Biochemist: What surface does this nanobody cover on its target, a dynein light chain from Sesamum?

Structural biologist: A mostly helical face, where a hydrophobic patch lies among acidic and basic side chains. All the structures and binding changes here are computed, not measured.

Biochemist: The target sequence is: MSDYASITSAAQSRGKQVDVKLVEMKRDMMDDAINIAVDALSMFSVHQDVAEYMKKMFDKKHGAPWHCIVGHYFGSYVSHEKDSFIYFHVDNTAVLLYKSGVIVRG

The starting nanobody is: DVQLVESGGGVVQPGGSLRLSCVASGYSVSYLSVGWYRQAPGKEREKVAHIADLDFTKYADSAKGRFTISRDESKNTVYLQMNSLRPEDTAAYYCRAFNRVSHRHYWGQGTLVTVSS

The two are predicted to dock like this:
């Protein structure tokens, strides 16, 4: 709880309210998730583009495979790897990001 | 502050190609997320391509398969390669940057593309 106070304060200085609802993730990864989400919401207007950007950034930075859902109102229940789950809001936008599964070679 | 200057616009026949350049100054393009937008007379401005961190790219449906966005850090420039041009691609083209450090947006002044016989 207290470990993410500084990142939410940084987002607030950008005019964004960040509310971490549930997290199982180390601090550096949590900071990445929040920073990347706030940036993505500034760069893209379509929630699917925000989710795609976040998933791809996390795959590259933290190892695949990640999954991301972005929206205003949804229920979710997922399985995830250890230390690889966060659910948070940026203003009225909910972001779910987690790592689960194996990479399927195409 | 970041300044953006577009160039490479001009008159081209249908089926032709142009490469637009967006030269940044005041900041490295490595820390910029850049979109190309266009505005035809009487229409709203629309994004056609975007390049972000770690070479993430996204294209509008109207641009897929014909336009390619890229970044050259050595020249501090973002390019839009436009192939198979059509008259409906006629517009003023603008680059817009988001600075991932300052969290500000910047616009260039635009370059005109005309596709006509």
């Amino acid at each position: 709880m207290s470990d993410y106070a500084s990142i939410t304060s940084a987002a607030q200085s950008r005019g964004k309210q960040v509310d971490v609802k549930l997290v199982e993730m180390k601090r550096d990864m949590m900071d990445d998730a929040i920073n990347i989400a706030v940036d993505a919401l500034s760069m893209f207007s379509v929630h699917q583009d925000v989710a795609e950007y976040m998933k791809k950034m996390f795959d590259k930075k933290h190892g695949a495979p990640w999954h991301c859902i972005v929206g205003h109102y949804f229920g979710s229940y997922v399985s995830h790897e250890k230390d690889s789950f966060i659910y948070f809001h940026v203003d009225n936008t909910a972001v779910l990001l987690y790592k689960s599964g194996v990479i399927v070679r195409g | 502050d970041v300044q953006l200057v577009e160039s490479g616009g001009g008159v081209v026949q249908p089926g032709g190609s142009l490469r637009l350049s967006c030269v940044a100054s005041g900041y490295s393009v490595s820390y910029l997320s850049v979109g190309w937008y266009r505005q035809a007379p009487g229409k709203e401005r629309e994004k056609v391509a975007h390049i972000a961190d770690l070479d993430f790219t996204k294209y509008a449906d109207s641009a897929k398969g014909r336009f390619t966005i890229s970044r050259d850090e050595s020249k501090n420039t973002v390019y839009l390669q436009m192939n198979s041009l059509r008259p409906e691609d006629t517009a003023a083209y603008y680059c817009r940057a988001f600075n991932r450090v300052s969290h500000r947006h910047y616009w260039g002044q635009g370059t005109l593309v005309t596709v006509s016989s």

Both are numbered sequentially, with no antibody scheme. Each round makes substitutions in the parent, the best binder so far. First, explain what H103K does to binding.

Structural biologist: It leaves predicted binding about unchanged, so it isn't kept. In CDR3, H103 rests against target R14 and hydrogen-bonds to it. Lysine gains a salt bridge to target D39 and a hydrogen bond to N35, but brings positive charge close to R14. These effects may cancel.

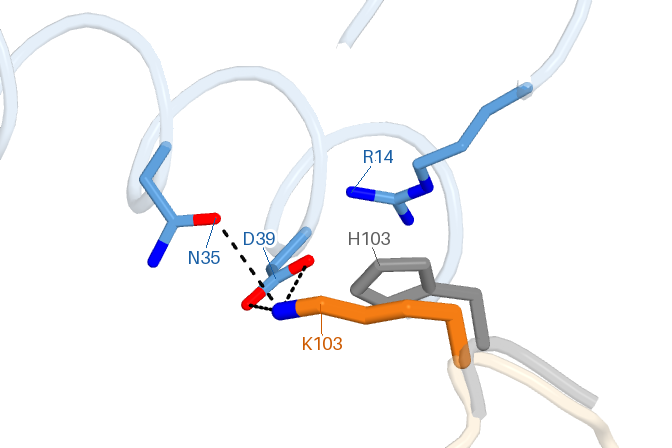
H103K near target R14, N35 and D39, with the old side chain gray, the new one orange and target residues blue. The close-ups each come from a single predicted structure, whose polar contacts are dashed; only those that persist from model to model count as bonds in the text.

Biochemist: Would an R100M variant lose its grip?

Structural biologist: No, its predicted grip tightens, and it becomes the parent. This CDR3 arginine only grazes target D39, and methionine finds no lasting partner, so the contacts don't explain the gain.

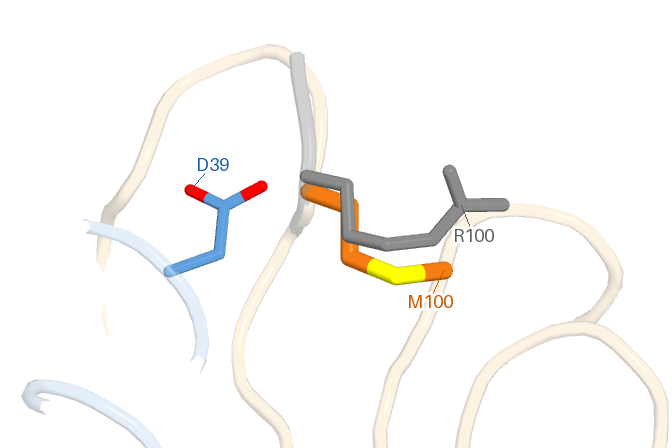
R100M beside target D39.

Biochemist: Would H103F disrupt binding?

Structural biologist: Yes, severely in the prediction, and the binder can't be placed reliably. Phenylalanine cannot make histidine's hydrogen bond to target R14, which may matter in this arrangement.

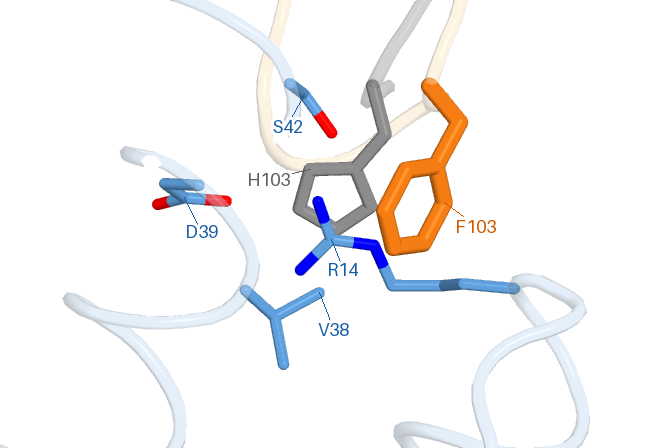
H103F laid onto the parent's pose, near target R14, D39 and S42.

Biochemist: What is the expected effect of L54E/H103F?

Structural biologist: Much weaker binding is expected. In CDR2, L54 lies against target M57, K60 and K61, and its backbone hydrogen-bonds to K60. Glutamate keeps none of this, perhaps being too polar to replace leucine there. The binder shifts, and F103 lands on target D32, I36 and K61.

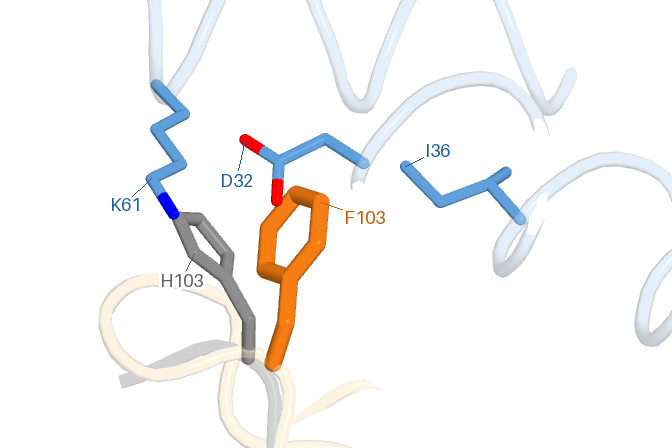
H103F with target D32, I36 and K61, the old binder laid onto the new pose.

Biochemist: Tell me what A52Y does to affinity.

Structural biologist: It lowers predicted affinity sharply, leaving no trustworthy pose. The small CDR2 alanine sits against target Y53, so a tyrosine ring probably lacks room.

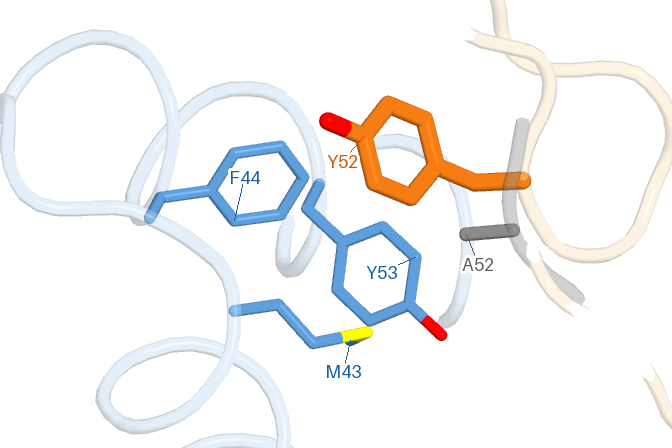
A52Y near target M43, F44 and Y53.

Biochemist: Any binding benefit from L54V/F98Q/H105T?

Structural biologist: None, it's a large predicted liability. The shorter V54 still reaches target M57 and K60, but not K61. In CDR3, F98 covers target D39, S42 and M43, whereas glutamine only brushes the last two. T105 loses histidine's hydrogen bond to the target's S42 backbone. Any of these losses could contribute.

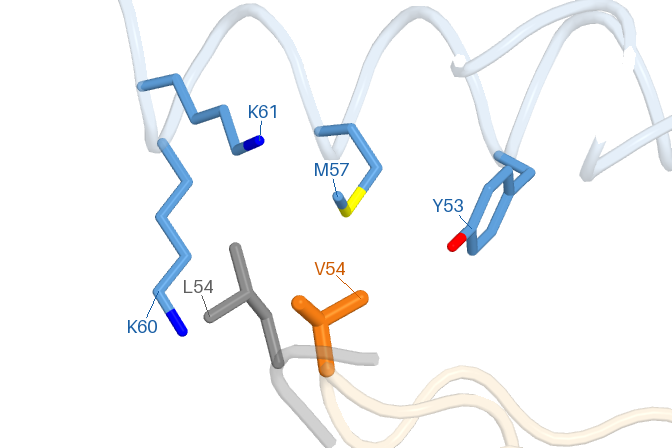
L54V near target Y53, M57, K60 and K61.

Biochemist: How does H103Q affect binding?

Structural biologist: It impairs predicted binding. Glutamine keeps histidine's contact and hydrogen bond with target R14 and adds a bond to D39, so the contacts don't account for the decline. An extra hydrogen bond is no guarantee of improvement.

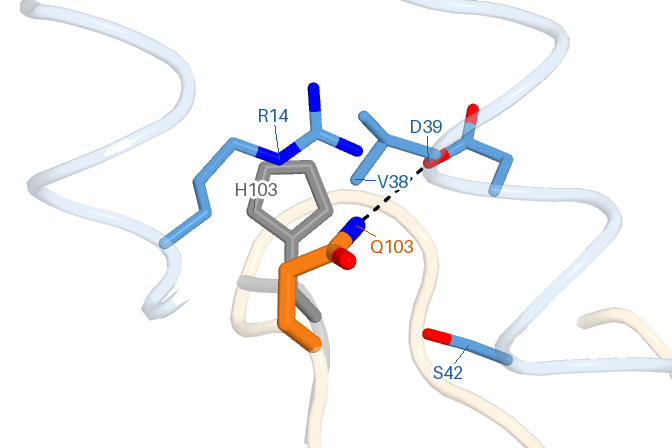
H103Q near target R14, D39 and S42.

Biochemist: Would S28N/H103F loosen the grip?

Structural biologist: Yes, the modelled grip loosens greatly, and the placement is uncertain. S28, in CDR1, has no regular target partner to lose. H103F already fares this badly alone, and the asparagine doesn't rescue it.

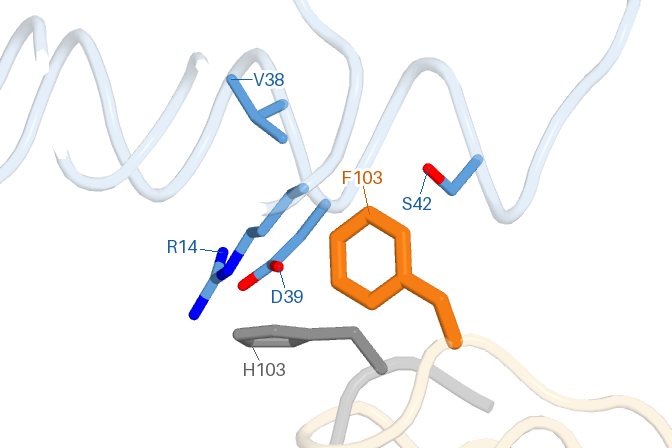
H103F near target R14, V38, D39 and S42.

Biochemist: Does Y31D/H103F disturb binding?

Structural biologist: Yes, predicted binding is badly disrupted, again without a dependable pose. The binder's Y31, in CDR1, makes no stable contact, while H103's bond to target R14 is given up once more. That says little about the aspartate itself.

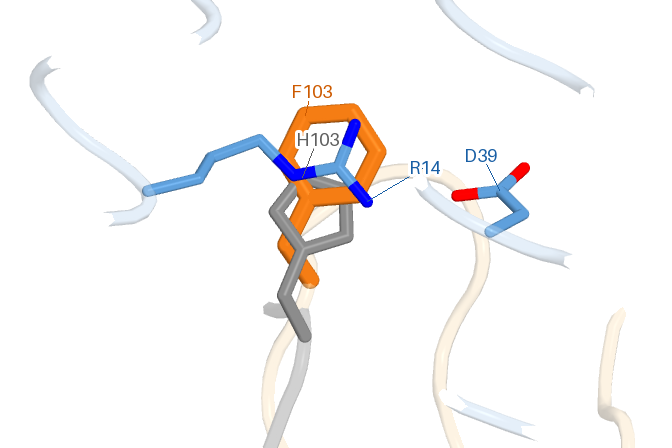
H103F beside target R14 and D39.

Biochemist: What should I expect from L54E/H103F/H105L?

Structural biologist: Enhanced binding is expected, and this becomes the parent. The binder shifts, and F103 leaves target R14 to lie along D31, D32 and N35. E54 gives up leucine's contacts. L105 loses the hydrogen bond to the target's S42 backbone and only skims R14 and D39. Elsewhere, binder S33 now hydrogen-bonds to target Y53, and binder A52 meets target M57.

Biochemist: How does that square with L54E/H103F?

Structural biologist: The two differ only by H105L, so that substitution makes the difference in this background. Perhaps releasing the S42 bond lets CDR3 settle differently. Leucine isn't tested alone.

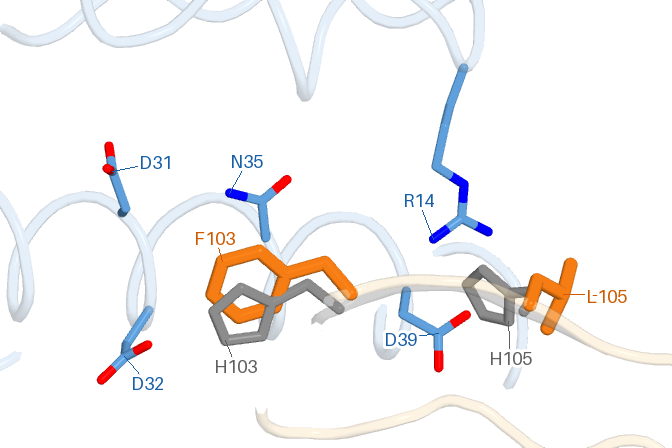
H103F and H105L with target R14, D31, D32, N35 and D39, the old binder laid onto the new pose.

Biochemist: What does S28N alone do to affinity?

Structural biologist: It lowers predicted affinity a great deal. Neither serine nor asparagine holds a contact with the target, so the interface offers no explanation. An effect on CDR1's shape is possible.

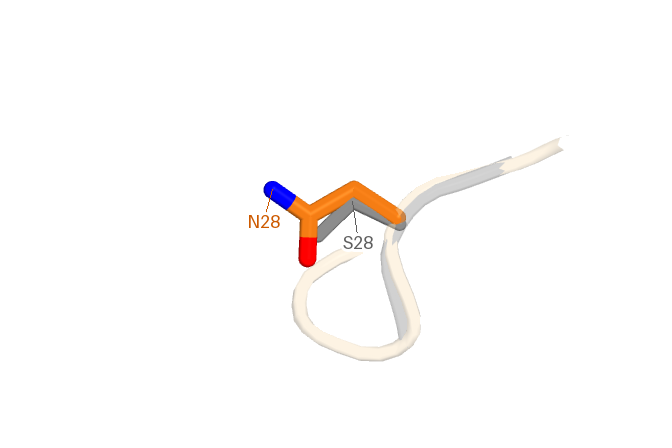
S28N, the old binder laid onto the new pose, with no target residue close enough to draw.

Biochemist: Is there any gain from F103D/L105I?

Structural biologist: No, a large predicted loss. Aspartate hydrogen-bonds to target N35, but gives up the ring's broad contact and puts negative charge beside target D32. I105 just grazes target D39, much as leucine does. Repulsion is a plausible cause, though the two substitutions aren't separated.

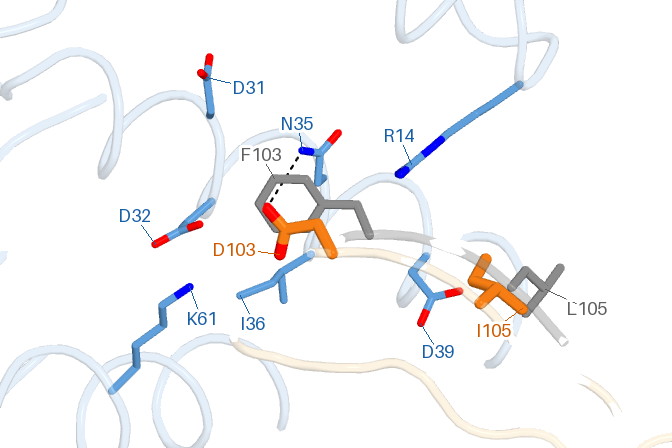
F103D and L105I near target R14, D32, N35 and D39.

Biochemist: Explain what K58A/R96H does to binding.

Structural biologist: It strongly impairs predicted binding. K58, in CDR2, forms salt bridges with target D49 and E52. R96, at the base of CDR3, bridges to target D39, hydrogen-bonds to S42 and leans on M43, despite the like charge of R14 nearby. Alanine touches only target M43 and F44, histidine hardly reaches R14, and the binder shifts. Losing both charged anchors probably explains it.

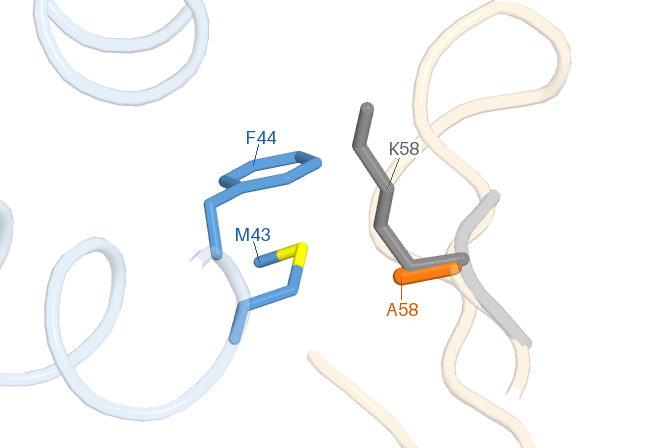
K58A with target M43 and F44, the old binder laid onto the new pose.

Biochemist: Would Y31L/M100R lose its hold?

Structural biologist: Yes, its predicted hold is far weaker, with no reliable placement. Binder Y31 has no steady partner, but in this parent M100 nestles against target I36 and M57, its backbone hydrogen-bonding to K61. Arginine may suit that greasy spot poorly, although Y31L could contribute too.

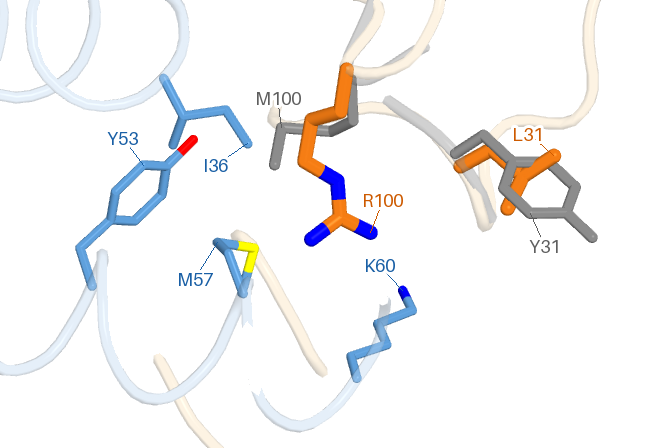
M100R and Y31L laid onto the parent's pose, with target I36, Y53, M57 and K60.

Biochemist: Would D55S/R96W disrupt binding?

Structural biologist: Yes, heavily in the prediction, and no convincing pose emerges. D55, in CDR2, bonds to target K56 through its backbone, which serine could in principle also do. Tryptophan is bulky and cannot replace R96's salt bridge to target D39, making it the likelier culprit.

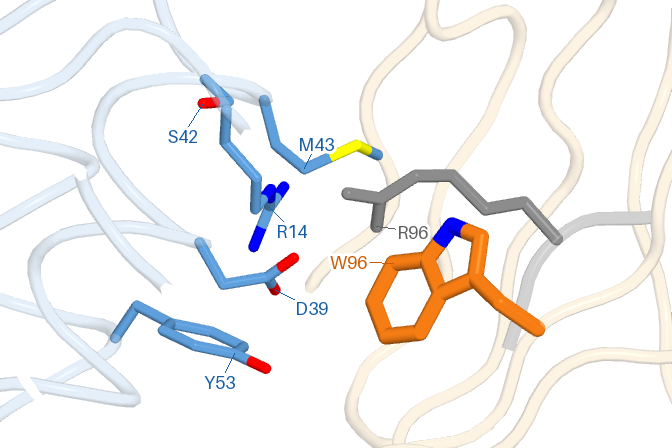
R96W near target R14, D39, S42 and M43.

Biochemist: And the expected effect of R96K/L105V?

Structural biologist: Greatly diminished binding is expected, with the pose unresolved. Lysine keeps the charge but may not reproduce arginine's reach and bonding to target D39 and S42. Valine shortens a side chain that only skims target R14 and D39, yet position 105 has mattered before, so either could be responsible.

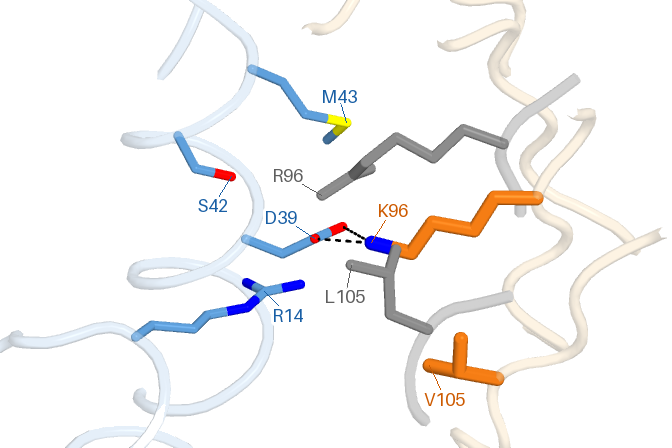
R96K and L105V near target R14, D39, S42 and M43.

Biochemist: Tell me what Y31D/D53G does to affinity.

Structural biologist: It raises predicted affinity, and both substitutions are kept. Binder position 31 still has no steady contact, and G53, in CDR2, only brushes target M57 and K60, as the aspartate does. However, binder E54 now rests against K60, binder R71 no longer has its like charge close to that lysine, and binder A52 leaves target Y53. Glycine may let the loop adjust, but neither substitution is isolated.

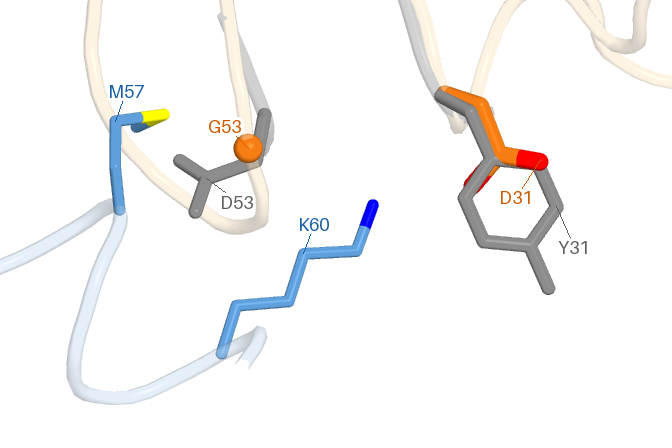
D53G and Y31D with target M57 and K60, the old binder laid onto the new pose.

Biochemist: Which design comes out best overall?

Structural biologist: That one, carrying Y31D/D53G/L54E/R100M/H103F/H105L. It is predicted to bind far better than the start, with a confidently modelled interface.

Its sequence is: DVQLVESGGGVVQPGGSLRLSCVASGYSVSDLSVGWYRQAPGKEREKVAHIAGEDFTKYADSAKGRFTISRDESKNTVYLQMNSLRPEDTAAYYCRAFNMVSFRLYWGQGTLVTVSS

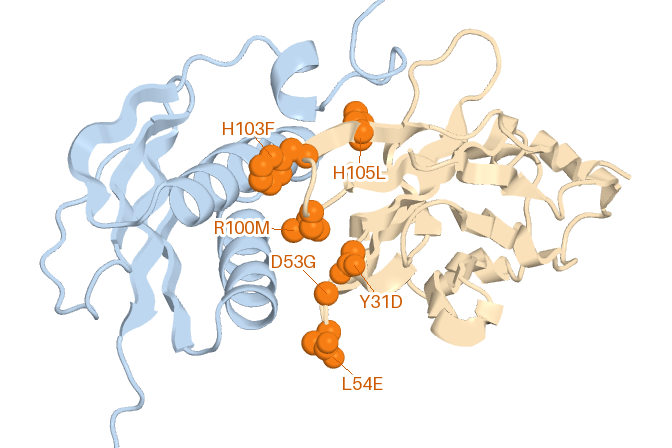
The final complex, with the target pale blue, the binder pale orange and side chains that differ from the start as orange spheres.

Biochemist: So what does this target want from a binder?

Structural biologist: The predictions favor hydrophobic cover held between charged anchors. Binder H50 and F56 cover target F44, with H50 also on M43 and F56 on Y53, though neither is varied here. F98 and M100 meet target I36, while M100 and a small A52 meet M57. On the flanks, binder K58 pairs with target D49 and E52, and R96 with D39. An aromatic at binder 103 lies along target D31, D32 and N35, but is favored only in designs that also carry E54 and L105.

The predictions argue against bulk at binder 52 and asparagine at 28. Less certainly, since these come in combinations, they disfavor replacing K58 or R96, returning arginine to 100, or putting an acid at 103 beside target D32.